# Side-chain swaps in a nanobody against a Rhodobacterales thioesterase

The site on this thioesterase from Rhodobacterales posed a mixed chemical problem. An exposed strand offered backbone hydrogen bonds, a glycine-rich stretch of helix offered little side chain to grip, and aromatic rings lay among charged groups. A nanobody had to meet all of these with its framework and its binding loops, CDR1 to CDR3.

Target sequence: MGETEMTRESVIDRLLARVPYVRWLGVTVDRRGDELTAVLPFSDKLIGNPVLPALHGGVTAAFLETTAVLGLLWATLDGRHGLPDGDEGLPRLPKTIDFTVDYLRSGTARDAYARARVVRLGRRYASVQVEAWQDSRDRPFAQANGHFLMPQG

Starting nanobody: ELQLVESGGGLVQAGGSLTVSCAASGFTSNIFAMGWSRQAPGKERELVAYITNEKTKAYADTVKGRFTISRDNAKNTLYLQMNSLKPEDTAMYYCAALVLYTGGDDLILSGYWGQGTQVTVSG

All structures and outcomes here were computed predictions, and none was measured in a laboratory. Residues are numbered sequentially along each chain, without an antibody numbering scheme. Each trial was made on the best design so far, called the parent, and compared with it.

## Trial 1: Tyr50 to Ala

Following the swap of Tyr50 to Ala in CDR2, predicted binding was greatly reduced. The ring had rested against the target's Gly57, Gly58 and Tyr103, and without it the nanobody could not be placed reliably. Glycines leave backbone exposed, and a broad ring probably covered that surface as a methyl group could not.

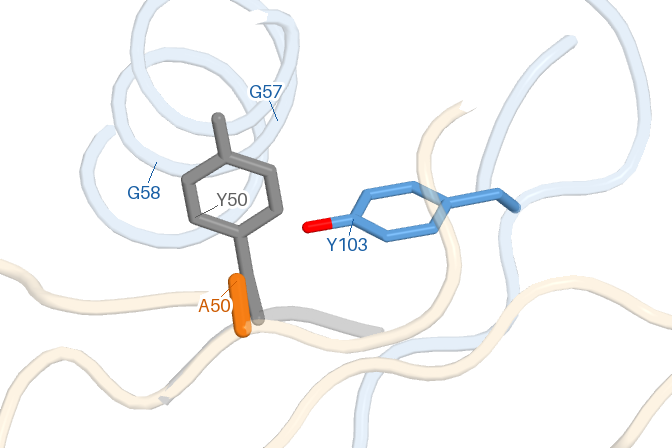
Tyr50 to Ala, with the old side chain in gray, the new one in orange, and target Gly57, Gly58 and Tyr103 in blue. Each close-up shows one of several predicted models, with close polar atoms joined by dashes; the text goes by what most predictions agree on, which may be fewer bonds.

## Trial 2: Tyr50 to Ala and Leu107 to Pro

Swapping Tyr50 to Ala and Leu107 to Pro left the nanobody a weaker predicted binder. Ala50 scarcely reached the tyrosine's former partners. In CDR3, Pro107 kept leucine's contacts with target Pro20 and Trp24 and added Arg23, which also gained a hydrogen bond from the binder's Asp105 backbone and a salt bridge with its Asp106. The loss was smaller than with Ala50 alone, suggesting partial compensation by proline.

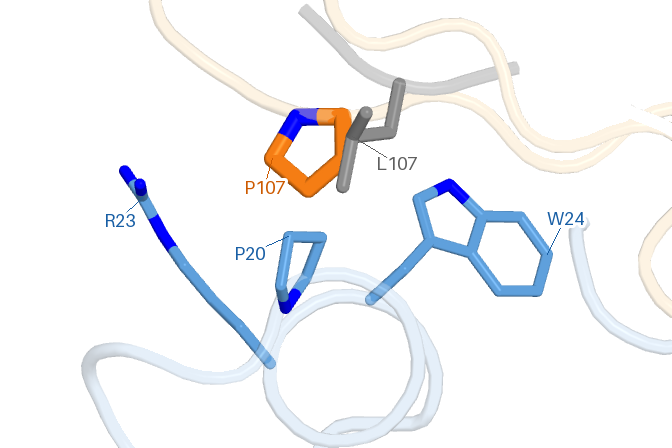
Leu107 to Pro beside target Pro20, Arg23 and Trp24.

## Trial 3: Tyr50 to Ala and Lys57 to Thr

On this prediction, Tyr50 to Ala with Lys57 to Thr would make binding much weaker. Lys57 in CDR2 had paired its backbone with target Phe99 and Val101, but the variant had no dependable bound arrangement. Threonine generally suits strands, yet it did not make up for the missing ring.

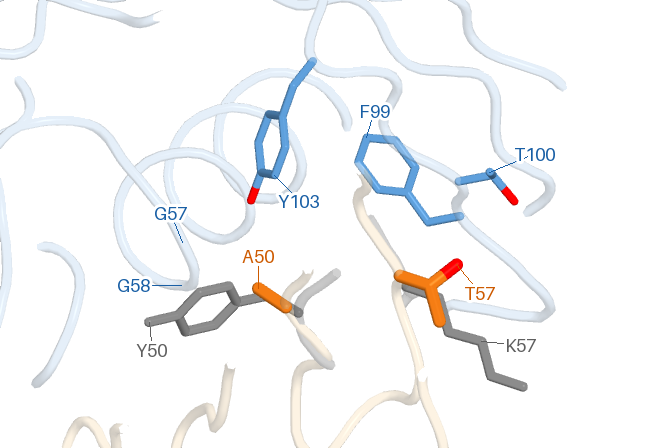
Tyr50 to Ala and Lys57 to Thr, with target Gly57, Gly58, Phe99, Thr100 and Tyr103.

## Trial 4: Tyr50 to Arg

Upon swapping Tyr50 to Arg, the complex was predicted to form far less readily, and its geometry became uncertain. Size alone was apparently insufficient: arginine is large, but it would bring a flexible, charged chain to the target glycines that the ring had covered.

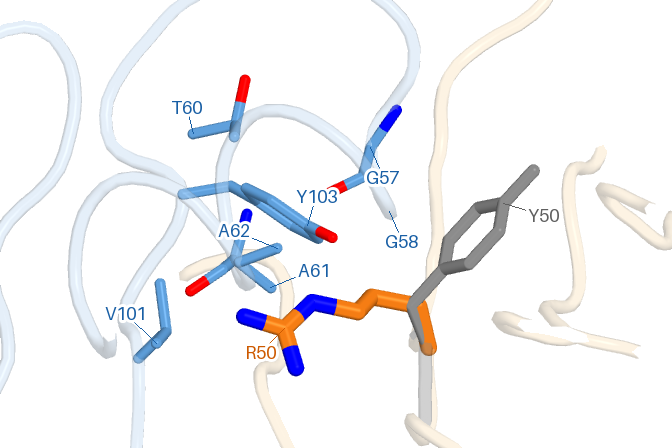
Tyr50 to Arg, overlaid on the parent's pose, near target Gly57, Gly58, Ala61 and Tyr103.

## Trial 5: Lys57 to Met and Tyr59 to Leu

After Lys57 to Met and Tyr59 to Leu, computed binding fell sharply. These CDR2 residues had hydrogen-bonded to the target strand at Phe99, Val101 and Tyr103, and no convincing complex remained. Since those bonds joined backbone to backbone, they did not explain the loss, and neither swap could be blamed alone.

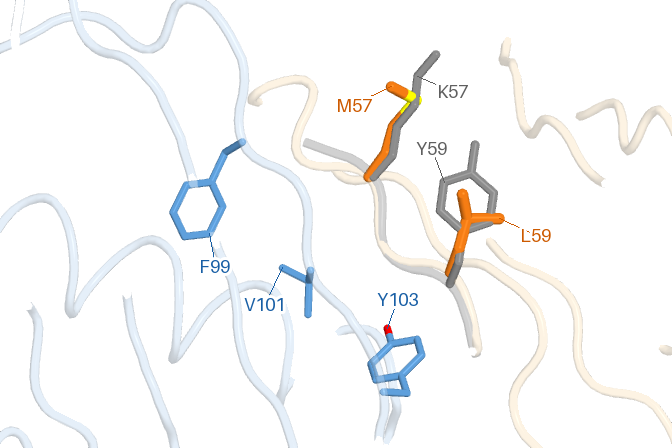
Lys57 to Met and Tyr59 to Leu along target Phe99, Val101 and Tyr103.

## Trial 6: Ala58 to Val

Ala58 to Val made the nanobody a much weaker binder in the prediction. The alanine, in CDR2, had nestled against target Val101 and Tyr103, whereas the variant found no settled position. A branched side chain probably needed more room than the paired strands allowed.

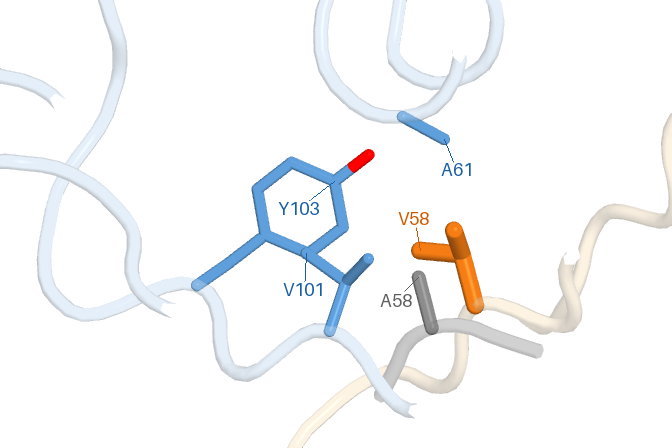
Ala58 to Val beside target Ala61, Val101 and Tyr103.

## Trial 7: Ile108 to Phe

Ile108 to Phe in CDR3 was expected to make binding weaker. Isoleucine had only grazed target Trp24, yet with phenylalanine the nanobody's placement became doubtful. So faint a contact offered little explanation.

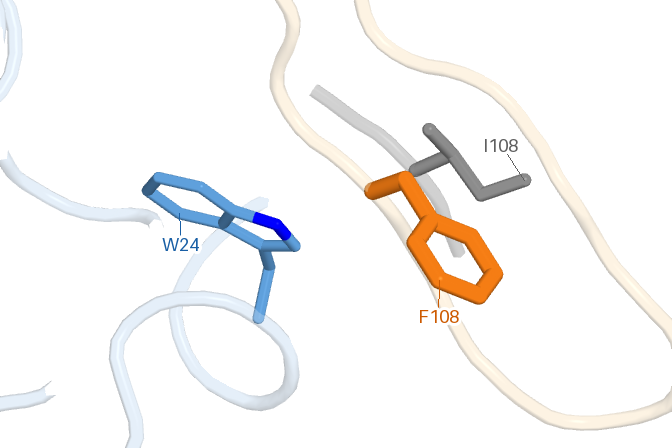
Ile108 to Phe near target Trp24.

## Trial 8: Thr52 to Val

With Thr52 swapped to Val, the modelled complex formed more readily. This CDR2 threonine had only brushed target Gly58, Ala61 and Glu65, while valine sat against Ala62. The binder's Asn53 also gained a hydrogen bond and packing with target Tyr21, although its Leu98 lost contact with Gly58. Replacing a hydroxyl with a methyl preserved the shape and probably suited the nonpolar alanine better. This variant became the parent.

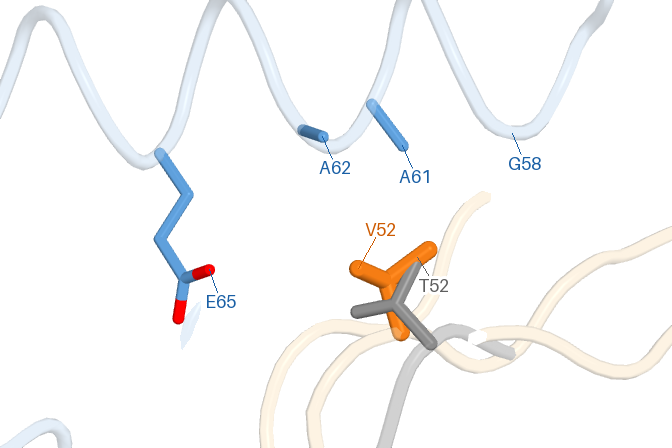
Thr52 to Val among target Gly58, Ala61, Ala62 and Glu65.

## Trial 9: Asp105 to Asn

Following Asp105 to Asn in CDR3, predicted binding dropped steeply. The aspartate had made no consistent target contact, yet removing its charge left no trustworthy bound structure. The contacts did not account for this.

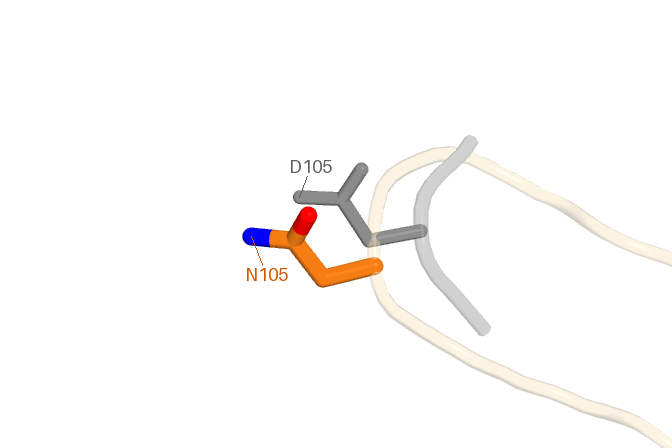
Asp105 to Asn, with no target residue close enough to be drawn.

## Trial 10: Leu100 to Thr

Leu100 to Thr left the nanobody about as good a predicted binder. The CDR3 leucine had touched target Pro20, Tyr21 and Trp24, and the smaller, polar threonine held none of them. New packing may have offset this, as binder Glu44 met target Leu52, and binder Val52 and Leu98 met Gly58. The parent kept leucine.

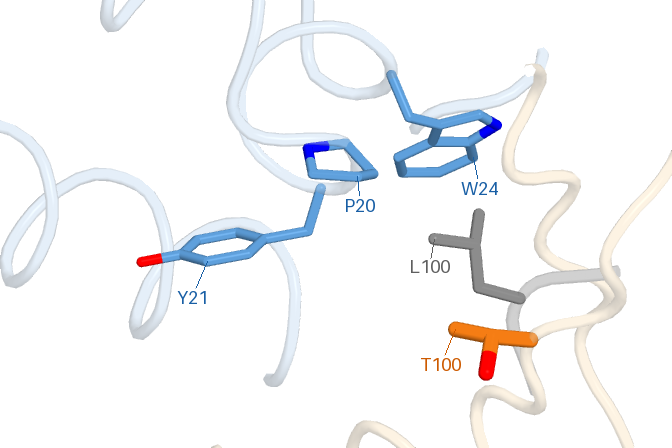
Leu100 to Thr near target Pro20, Tyr21 and Trp24.

## Trial 11: Asn53 to Lys and Tyr59 to Thr

As modelled, Asn53 to Lys with Tyr59 to Thr, both in CDR2, would make binding stronger. Lys53 kept asparagine's hydrogen bond and packing with target Tyr21, and replaced a hydrogen bond to Glu65 with a salt bridge. Thr59 preserved the backbone pairing with target Val101 and Tyr103.

Elsewhere, binder Glu44 and Asp61 gained packing with target Leu52 and Leu104 respectively, binder Val52 shifted from Ala62 to Gly58, and binder Leu100 lost Trp24. The charge pair was a plausible source of the gain, but neither swap was tested alone. Both were carried forward into the new parent.

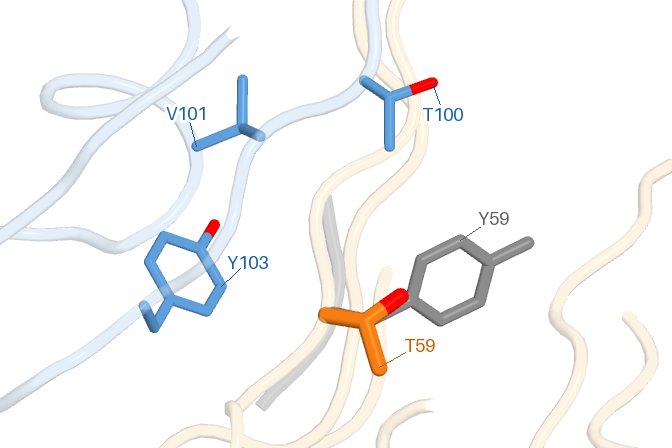
Tyr59 to Thr beside target Thr100, Val101 and Tyr103.

## Trial 12: Lys53 to Arg

Upon swapping Lys53 to Arg, the computed complex formed about as readily. Arginine retained the salt bridge to target Glu65 and the packing with Tyr21 but lost the hydrogen bond to that tyrosine, while binder Val52 regained target Ala62. Either long, positive side chain seemed to serve, and lysine stayed.

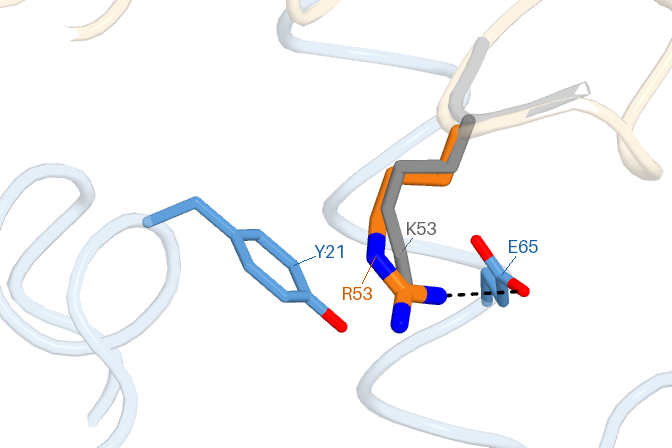
Lys53 to Arg with target Tyr21 and Glu65.

## Trial 13: Thr56 to Ser and Thr59 to Ala

After Thr56 to Ser and Thr59 to Ala, modelled binding was severely reduced. In CDR2, Thr56 had hydrogen-bonded to target Glu65 and leaned on Phe99, while Thr59 had paired with the target strand. The variant could not be positioned with confidence. Both swaps removed beta branching, which tends to favor strands, but their effects could not be separated.

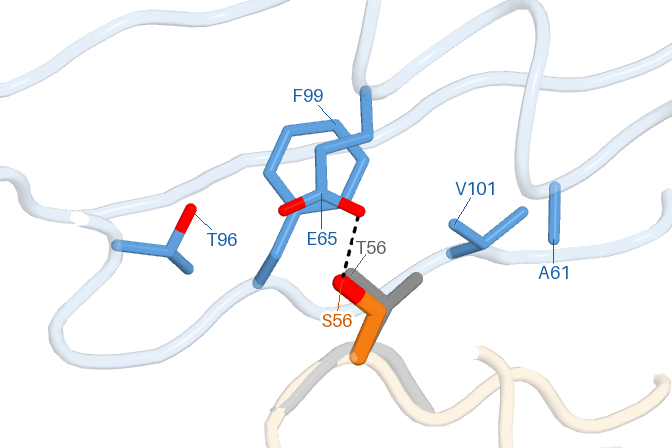
Thr56 to Ser near target Glu65, Thr96 and Phe99.

## Trial 14: Ala58 to Val

Ala58 to Val, now made on the parent carrying Val52, Lys53 and Thr59, again gave a far weaker predicted binder. Alanine's fit against target Val101 and Tyr103 gave way to an uncertain complex, so the nearby changes had apparently opened no extra room.

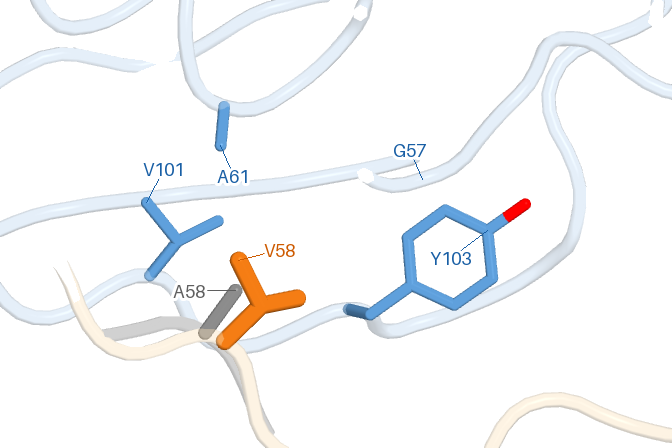
Ala58 to Val among target Gly57, Ala61, Val101 and Tyr103.

## Trial 15: Leu98 to Phe

On this prediction, Leu98 to Phe in CDR3 would weaken binding. Leucine had lain against target His56 and Gly58, whereas phenylalanine kept only His56. The rigid ring perhaps followed this surface less closely.

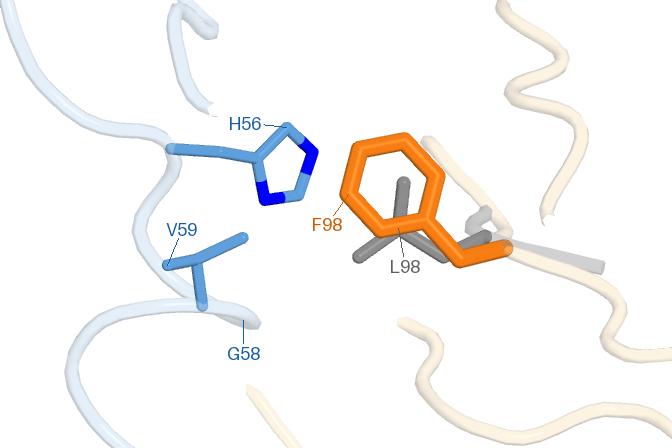
Leu98 to Phe beside target His56, Gly58 and Val59.

## Trial 16: Lys55 to Leu

Upon swapping Lys55 to Leu in CDR2, the complex was expected to form much less readily. Leucine kept both the packing with target Thr96 and the backbone bond to Phe99, and binder Val52 even regained target Ala62. The contacts therefore left the loss unexplained.

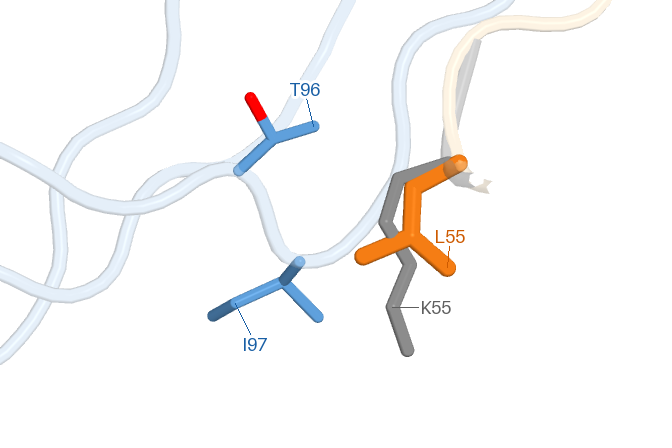
Lys55 to Leu next to target Thr96 and Ile97.

## Trial 17: Leu109 to Met

Following Leu109 to Met in CDR3, predicted binding was enhanced. Both side chains rested on target Trp24, so no new partner explained the gain. Methionine's flexible chain and polarizable sulfur may have fitted the indole ring better. The swap was kept.

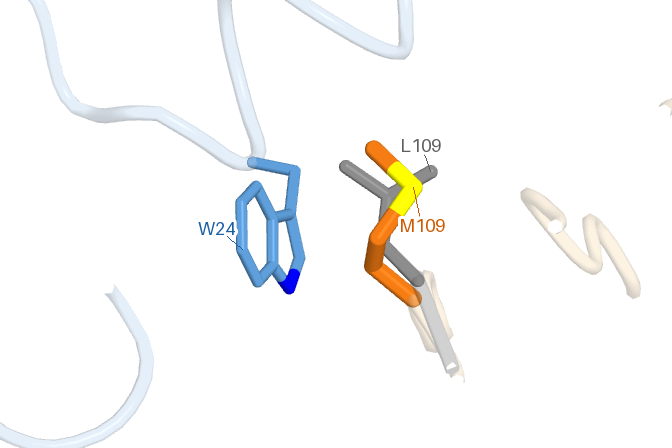
Leu109 to Met against target Trp24.

## The best design and what the target favored

The best design carried Thr52 to Val, Asn53 to Lys, Tyr59 to Thr and Leu109 to Met. It was predicted to bind far better than the starting nanobody, with a confidently modelled interface.

Final nanobody: ELQLVESGGGLVQAGGSLTVSCAASGFTSNIFAMGWSRQAPGKERELVAYIVKEKTKATADTVKGRFTISRDNAKNTLYLQMNSLKPEDTAMYYCAALVLYTGGDDLIMSGYWGQGTQVTVSG

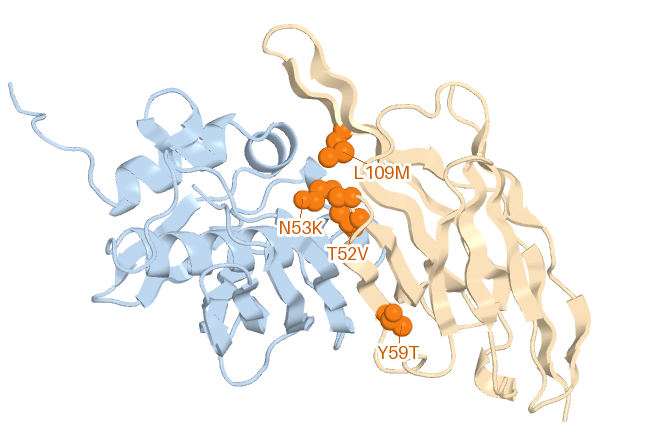
The final complex, with the target in pale blue, the binder in pale orange, and the side chains that differ from the start as orange spheres.

The predictions favored a binder that paired its backbone at positions 55, 57, 59 and 61 with the target strand from Phe99 to Tyr103. Around that pairing, they preferred tyrosine at 50 over the target's glycines, a small alanine at 58 and a nonpolar valine at 52. Lysine or arginine at 53 met target Glu65, as did the hydroxyl of binder Thr56, and framework Lys64 formed a salt bridge with target Asp102. In CDR3 they favored flexible nonpolar side chains, with leucine at 98 against target His56 and Gly58 and methionine at 109 against Trp24, while position 100 tolerated threonine.

The predictions argued against alanine or arginine at binder position 50, valine at 58, and phenylalanine at 98 or 108, and they suggested caution with combined changes across 56 to 59. They also favored keeping the binder's charged Lys55 and Asp105, whose neutral replacements were costly for reasons the contacts did not reveal.